Target: anti-sigma factor antagonist from Actinomadura.

Target sequence: MERRQGWLVVGLAGELDHATTGLLDAELSSAVAGVLGASVALELAHLTFASLAGLGLLVAWWRRMTRGGGRLVLLNPTGQVRSALTVTGIDQVITIHHTAGRTRKCHRPPLPPPPGPVA

Starting minibinder: NPLSPEVILQLIILEFVYIFHEFNNPEVSKELDKLFDQGVPPEEMMEIMMEAFKKMPPEDQKEIMKEMEEVKEEILREL

This is the structural model for those sequences.
């Protein structure tokens, strides 16, 4: 978990499923504790799978962040995760950003800034 | 920009699946994962979830219904 210019960045790797959703929920809860209007970016480049329960957790956190005046954005979904976000329509409600014109393979770029909190 | 009724239903289903997981009922979630992979439409998945919901203890049903009503209102309000 990293913080950059008022945003909390949480990296996910492996699988988000019934066995791991509780861990993510606890990590996000801890990260935003005491932060009014928290904004969170989830780095998904290394996430290989998301079950329906995992996607449901993302929607629940999007709703909680929005209610609190903050934002949730998703960064760099690929593979099954990207397809699932499209098929479920999550990409129509949760902002998704991609690293434009770059790959994240053997390079550790600076994190792209998320959009500002007002747009 | 308004979301279709199908997307709204899918978002509600996703939060419902997650809430089921919180009540330690992963068998329903695993079944729905299979049906989703097979392309089962959201309306049919909702029916399956409702059948599983009716088998839960009444106190759990009341708590889930309270949470789901708030979820539906918030999703519709934000969209």
């Amino acid at each position: 978990m990293e913080r950059r210019q008022g945003w909390l960045v949480v990296g996910l790797a492996g699988e988000l499923d019934h066995a791991t959703t509780g861990l993510l929920d606890a990590e996000l809860s801890s990260a935003v504790a005491g932060v009014l209007g928290a904004s969170v970016a989830l780095e998904l480049a290394h996430l290989t799978f998301a079950s329906l329960a995992g996607l449901g957790l993302l929607v629940a956190w999007w709703r909680r962040m929005t209610r609190g005046g903050g934002r949730l954005v998703l960064l760099n979904p690929t593979g099954q995760v990207r397809s699932a976000l499209t098929v479920t329509g999550i990409d129509q409600v949760i902002t998704i950003h991609h690293t434009a014109g770059r790959t994240r393979k053997c390079h550790r770029p600076p994190l792209p800034p998320p959009p500002g909190p007002v747009a | 920009n308004p979301l279709s009724p199908e997307v709204i239903l899918q978002l509600i289903i996703l939060e419902f699946v997650y809430i089921f997981h919180e009540f330690n009922n992963p068998e329903v979630s695993k079944e729905l994962d299979k049906l989703f992979d097979q392309g089962v439409p959201p309306e049919e998945m909702m029916e399956i979830m409702m059948e599983a919901f009716k088998k839960m203890p009444p106190e759990d049903q009341k708590e889930i219904m309270k949470e789901m009503e708030e979820v539906k209102e918030e999703i519709l309000r934000e969209l």

All structures and binding outcomes described here were computed predictions, and none was measured experimentally.

## Design 1: positions 15 and 79

With Glu15Leu and Leu79Tyr in the binder, predicted association was less favorable than for the starting design. On helix 1, Glu15 had met target Val59 and Ala60 and formed a salt bridge with Arg63; leucine kept none of this. The terminal Tyr79 settled against target Gln92 and Val93, apparently without compensating.

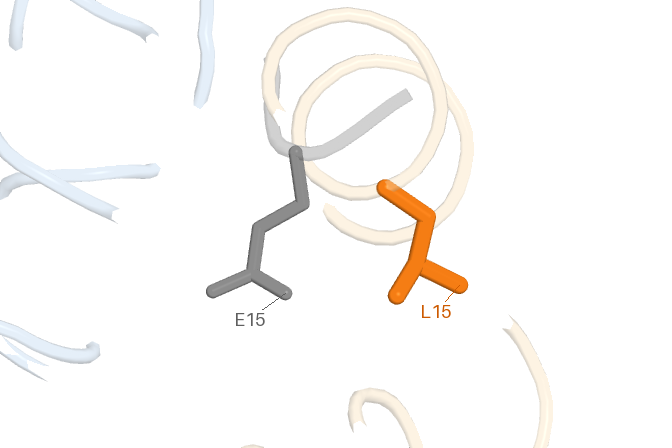
Glu15Leu, with the old side chain gray and the new one orange; target residues, blue in close-ups, are too distant to appear here. Dashes in these pictures mark polar contacts in a single prediction; only those that persist from model to model count as bonds in the text.

## Design 2: positions 71 and 79

Introducing Val71Glu and Leu79Ile made the binder a far looser predicted partner, with no reliable bound arrangement. Val71, on helix 4, had only grazed target Arg63, as Leu79 had Val93, so the contacts did not explain the loss.

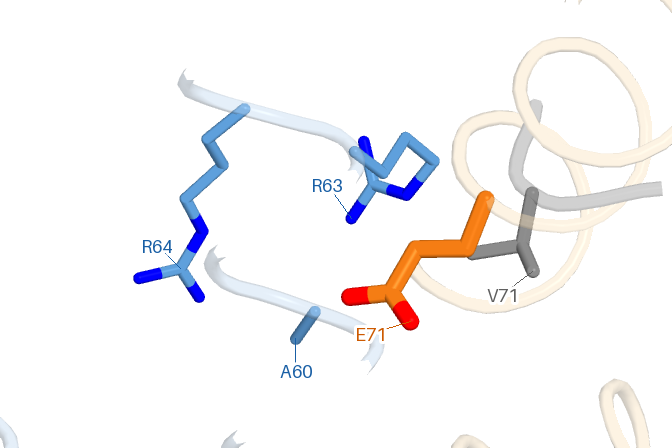
Val71Glu beside target Ala60, Arg63 and Arg64.

## Design 3: positions 17 and 18

The Val17Ile and Tyr18Glu variant lost much of its predicted affinity and could not be placed with confidence. On helix 1, Val17 had rested on target Leu52 and Ala53, and Tyr18 on Gly56 and Leu57. A carboxylate probably suited this nonpolar patch poorly, though the larger isoleucine may have contributed.

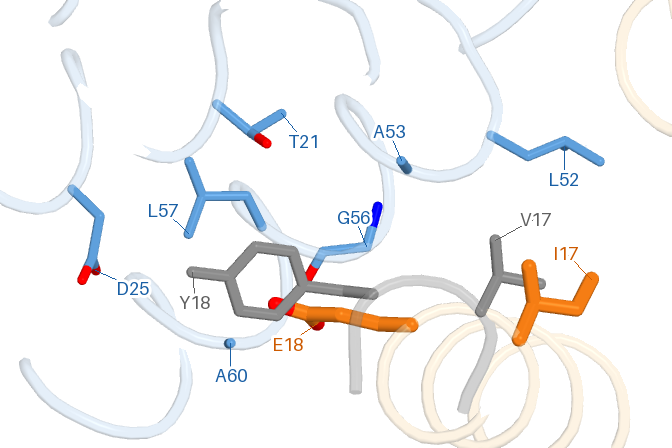
Val17Ile and Tyr18Glu with target Leu52, Ala53, Gly56 and Leu57.

## Design 4: positions 7 and 79

For Val7Gln with Leu79Asn, computed affinity fell sharply, and no dependable complex emerged. Val7, on helix 1, had lain against target Gly89, with Leu79 near Val93. Polar amides may have weakened hydrophobic packing there or within the binder.

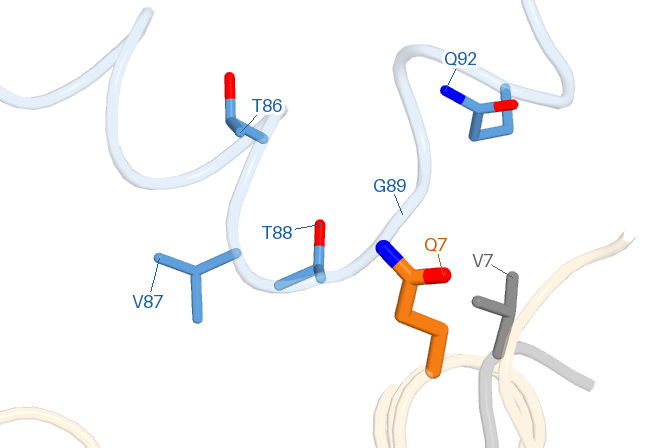
Val7Gln near target Thr88, Gly89 and Gln92.

## Design 5: positions 18 and 71

Tyr18Phe with Val71Glu was predicted to give a far worse binder, whose placement was uncertain. Phenylalanine preserved the ring that had covered target Gly56 and Leu57. Suspicion fell more on Val71Glu, shared with design 2, whose charge might have disturbed the binder's own packing, but it was never tested alone.

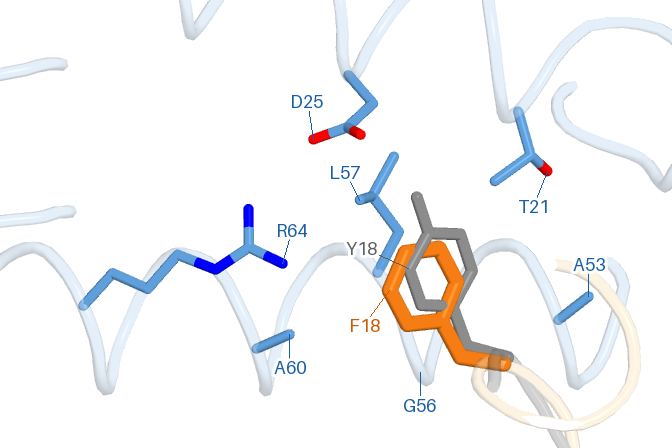
Tyr18Phe near target Asp25, Gly56 and Leu57.

## Design 6: positions 18 and 21

The binder carrying Tyr18Phe and His21Ala outperformed the starting design in predicted binding and became the best design so far. Phe18 stayed on target Gly56 and Leu57 and also reached Thr21 and Ala60. Ala21 gave up histidine's hydrogen bond to the backbone of target His18 and only brushed His18 and Ala53. The smaller residue may have let the ring, one turn away, sit more fully against the target.

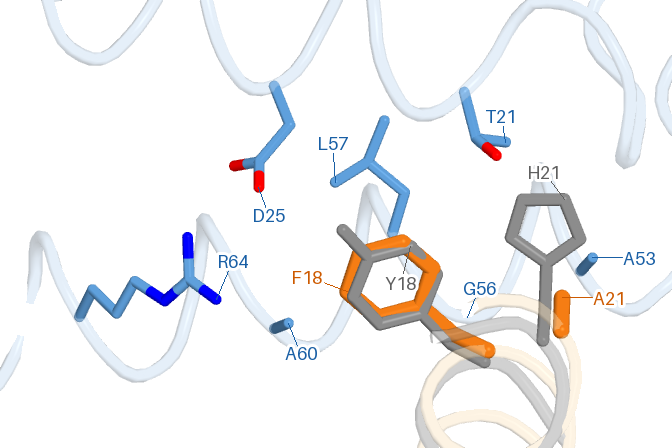
Tyr18Phe and His21Ala with target Thr21, Ala53, Gly56, Leu57 and Ala60.

## Design 7: positions 15 and 18

With Glu15Asp and Phe18Tyr, modelled association was strongly disfavored relative to the best design so far. Asp15 kept the salt bridge to target Arg63 but lost Val59 and Ala60, including the hydrogen bond to the latter's backbone. Tyr18 touched only target Gly56 and Leu57. Charge alone seemed insufficient at position 15, although the two effects were not separated.

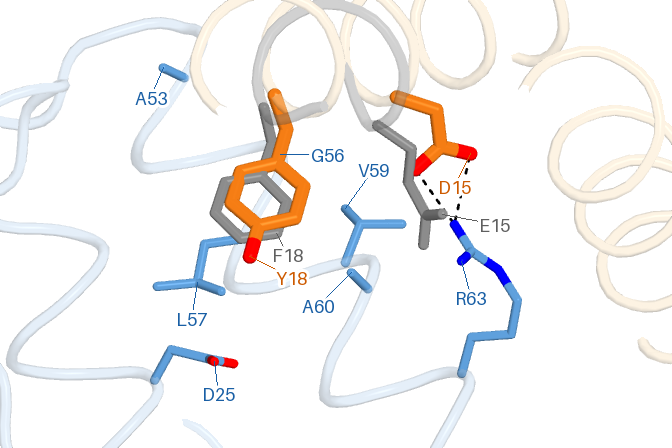
Glu15Asp and Phe18Tyr with target Gly56, Leu57, Val59, Ala60 and Arg63.

## Design 8: positions 32 and 75

Leu32Ile and Ile75Val together made a looser partner in the prediction. On helix 2, Ile32 engaged target Leu52 more fully than leucine had, while Val75, on helix 4, lost a glancing contact with target Arg63. Binder Val7 also left target Gly89, so a local gain may have been outweighed elsewhere.

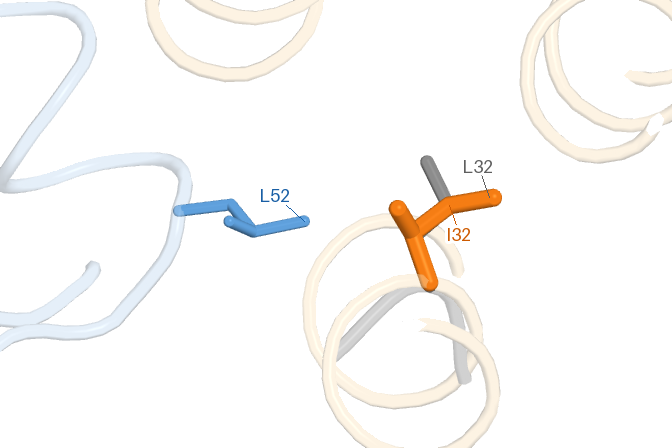
Leu32Ile beside target Leu52.

## Design 9: positions 7 and 32

The Val7Ile and Leu32Val variant suffered a large loss of predicted affinity. Ile7 only skimmed target Gly89 and Gln92, whereas valine had sat against Gly89, and position 32 remained marginal at target Leu52. Isoleucine may have fitted less closely, but such modest changes hardly explained the size of the drop.

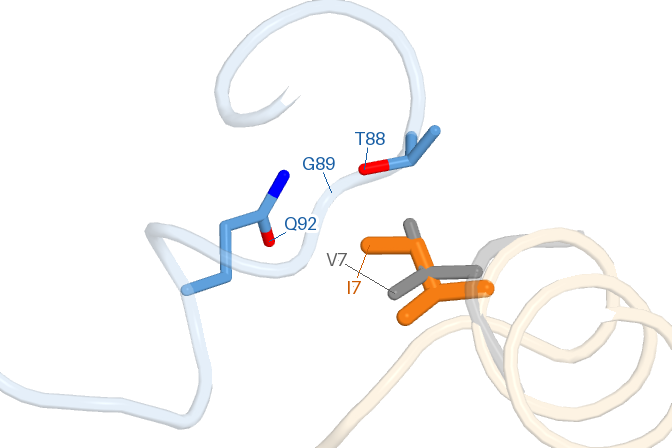
Val7Ile near target Thr88, Gly89 and Gln92.

## Design 10: positions 18 and 21

For Phe18Tyr with Ala21Gln, computed affinity was about level, and design 6 was retained. Gln21 lay against target His18 and Ala53 and hydrogen-bonded to Thr21, while Tyr18 exchanged target Ala60 for Ala53. The new polar contact brought no evident net benefit, perhaps because it replaced bonds to water.

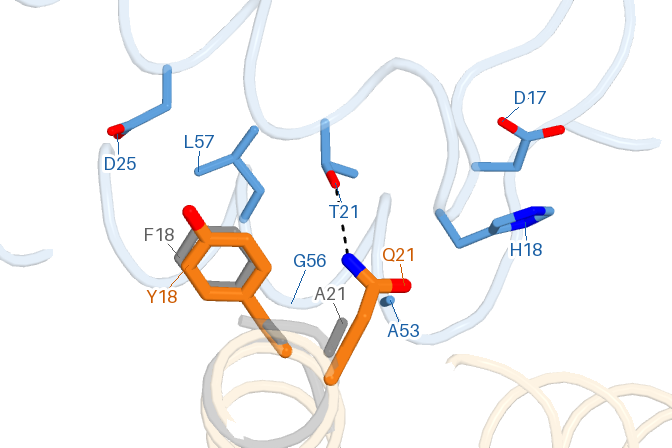
Phe18Tyr and Ala21Gln with target His18, Thr21, Ala53 and Leu57.

## Design 11: positions 30 and 74

Lys30Arg with Glu74Leu gave what was expected to be a much worse binder. On helix 2, Arg30 lost lysine's faint contact with target His18. On helix 4, Leu74 still touched target Arg63 but forfeited glutamate's salt bridges to Arg63 and Arg67. Losing these without gaining new surface seemed the likelier cause.

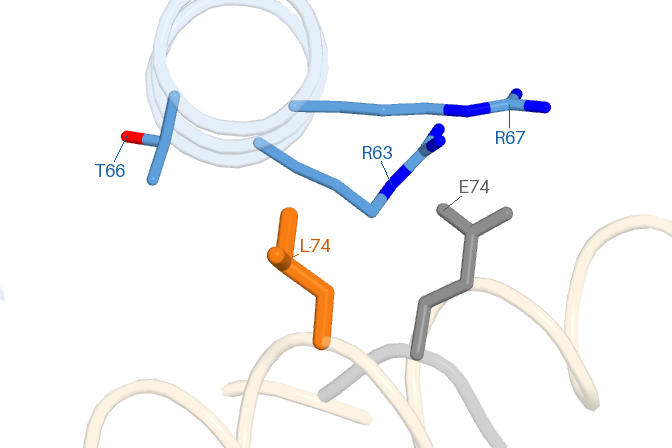
Glu74Leu beside target Arg63, Thr66 and Arg67.

## Design 12: positions 11 and 15

Carrying Leu11Glu and Glu15Asp, the binder fell far short of the best design so far in predicted binding, and its position was unresolved. Leu11, on helix 1, had nestled among target Val59, Ile90 and Val93, where burying a charge would probably be costly. Aspartate at position 15 had also accompanied the large loss in design 7.

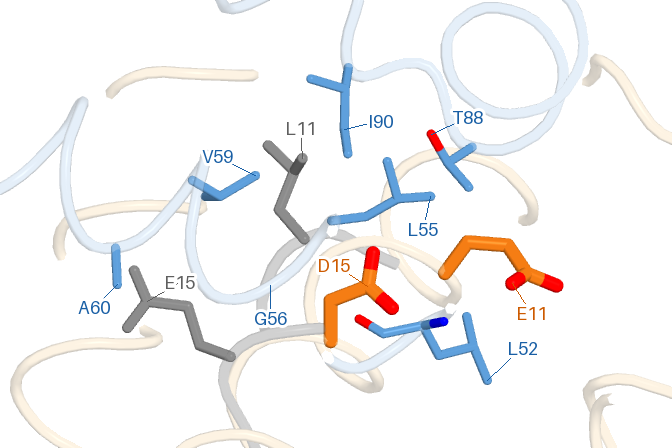
Leu11Glu and Glu15Asp with target Leu55, Val59, Ala60 and Ile90.

## Design 13: positions 18 and 32

With Phe18Tyr and Leu32Met, predicted association was favored over design 6, and both substitutions were carried forward. Tyr18 again traded target Ala60 for Ala53, while Met32, like leucine, scarcely reached target Leu52. Binder Glu22 no longer sat near the like charge of target Asp25, but that had also happened in designs 7 and 10. The contacts left the gain unexplained; methionine may have improved the binder's internal packing.

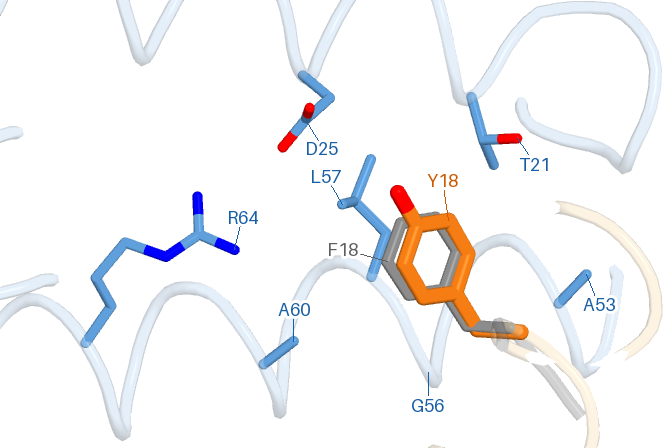
Phe18Tyr with target Thr21, Ala53, Gly56 and Leu57.

## Design 14: positions 10 and 74

Adding Gln10Leu and Glu74Tyr made a tighter predicted partner, which became the best design so far. On helix 1, Leu10 kept glutamine's contact with target Thr88 through a nonpolar side chain. Tyr74 gave up the salt bridges but spread over target Trp62, Arg63 and Arg67. An aromatic ring can lie against both tryptophan and arginine, plausibly offering what leucine at this position had not. Binder Tyr18 also gained a hydrogen bond to target Asp25. Neither substitution could be credited alone.

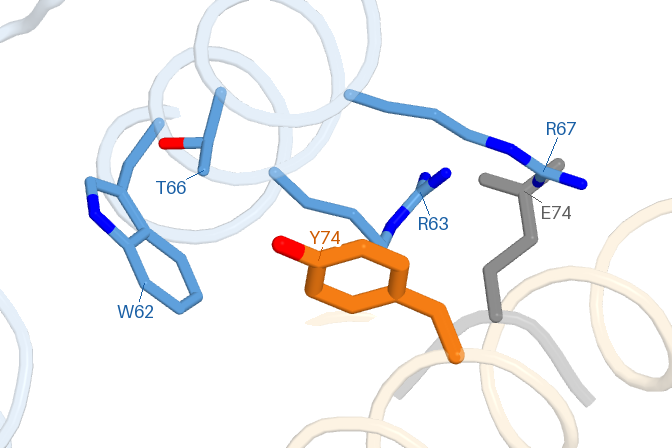
Glu74Tyr with target Trp62, Arg63, Thr66 and Arg67.

## Design 15: positions 18 and 78

For Tyr18Phe with Glu78Tyr, computed affinity went down. Phe18 kept the same neighbors but lacked the hydroxyl that had bonded to target Asp25. On helix 4, Glu78 had made no lasting contact, whereas Tyr78 reached target Trp62 as binder Leu79 lost it. Either change could have accounted for the decline.

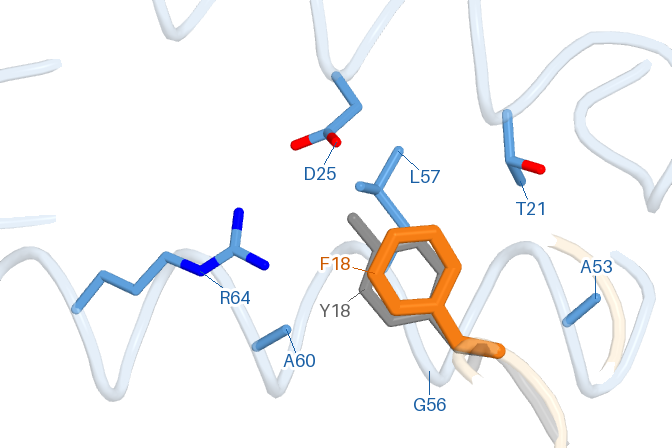
Tyr18Phe with target Thr21, Asp25, Gly56, Leu57 and Ala60.

## Design 16: positions 74 and 78

Tyr74Glu with Glu78Tyr was predicted to bind worse than the best design so far. Glu74 recovered its salt bridges to target Arg63 and Arg67 but left Trp62. Tyr78 met target Trp62 and Thr66, and binder Leu79 again lost the tryptophan. Moving the ring one turn along helix 4 apparently did not replace the earlier packing.

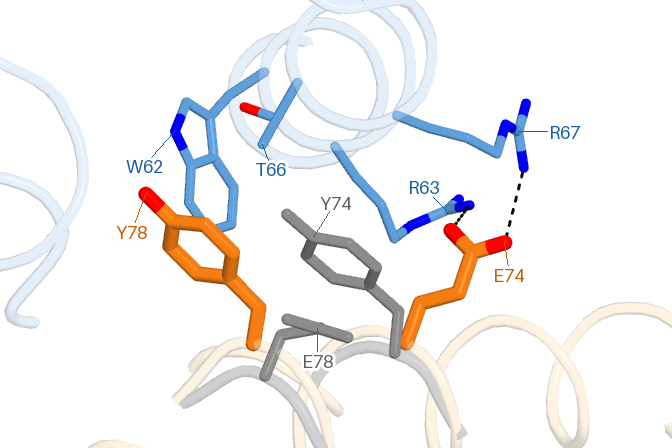
Tyr74Glu and Glu78Tyr with target Trp62, Arg63, Thr66 and Arg67.

## What this target wanted from a binder

Design 14 was the best overall. It carried Gln10Leu, His21Ala, Leu32Met and Glu74Tyr, and its predicted binding was far better than that of the starting design.

Final sequence: NPLSPEVILLLIILEFVYIFAEFNNPEVSKEMDKLFDQGVPPEEMMEIMMEAFKKMPPEDQKEIMKEMEEVKEYILREL

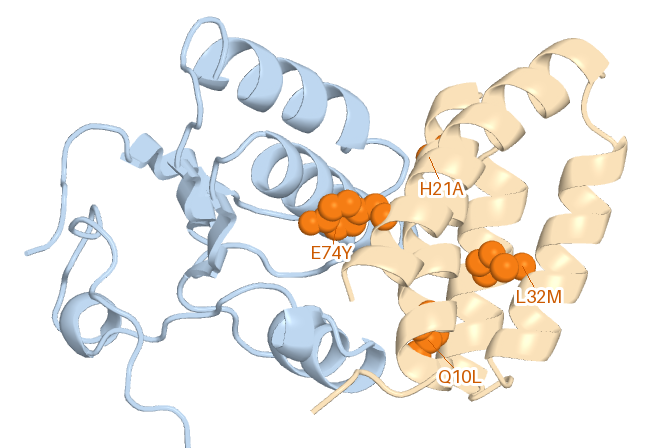
The whole final complex, with the target pale blue, the binder pale orange and side chains that differ from the start as orange spheres.

The predictions favored a largely nonpolar face on binder helix 1: Val7 against target Gly89, Leu10 on Thr88, Leu11 on Val93, and Leu14 and Val17 around Leu52. Binder position 15 did best as glutamate, long enough to touch target Val59 and Ala60 while pairing with Arg63. Position 18 called for an aromatic ring over target Gly56 and Leu57, with the choice of tyrosine or phenylalanine apparently depending on context. Alanine sufficed at position 21.

On binder helix 2, Asp33 hydrogen-bonded to the backbone of target Leu52, and Phe36 covered Leu52, Val87 and Thr88; neither was varied. Methionine at position 32 accompanied a gain, and isoleucine and valine accompanied losses. On helix 4, the favored arrangement put Tyr74 against target Trp62, Arg63 and Arg67, with the binder's terminal Leu79 also on Trp62.

The predictions disfavored binders carrying glutamate at 11, 18 or 71, leucine or aspartate at 15, leucine at 74, tyrosine at 78, or any of the tested replacements for Val7 or Leu79. Because every substitution came paired with another, these single-position preferences remained inferences.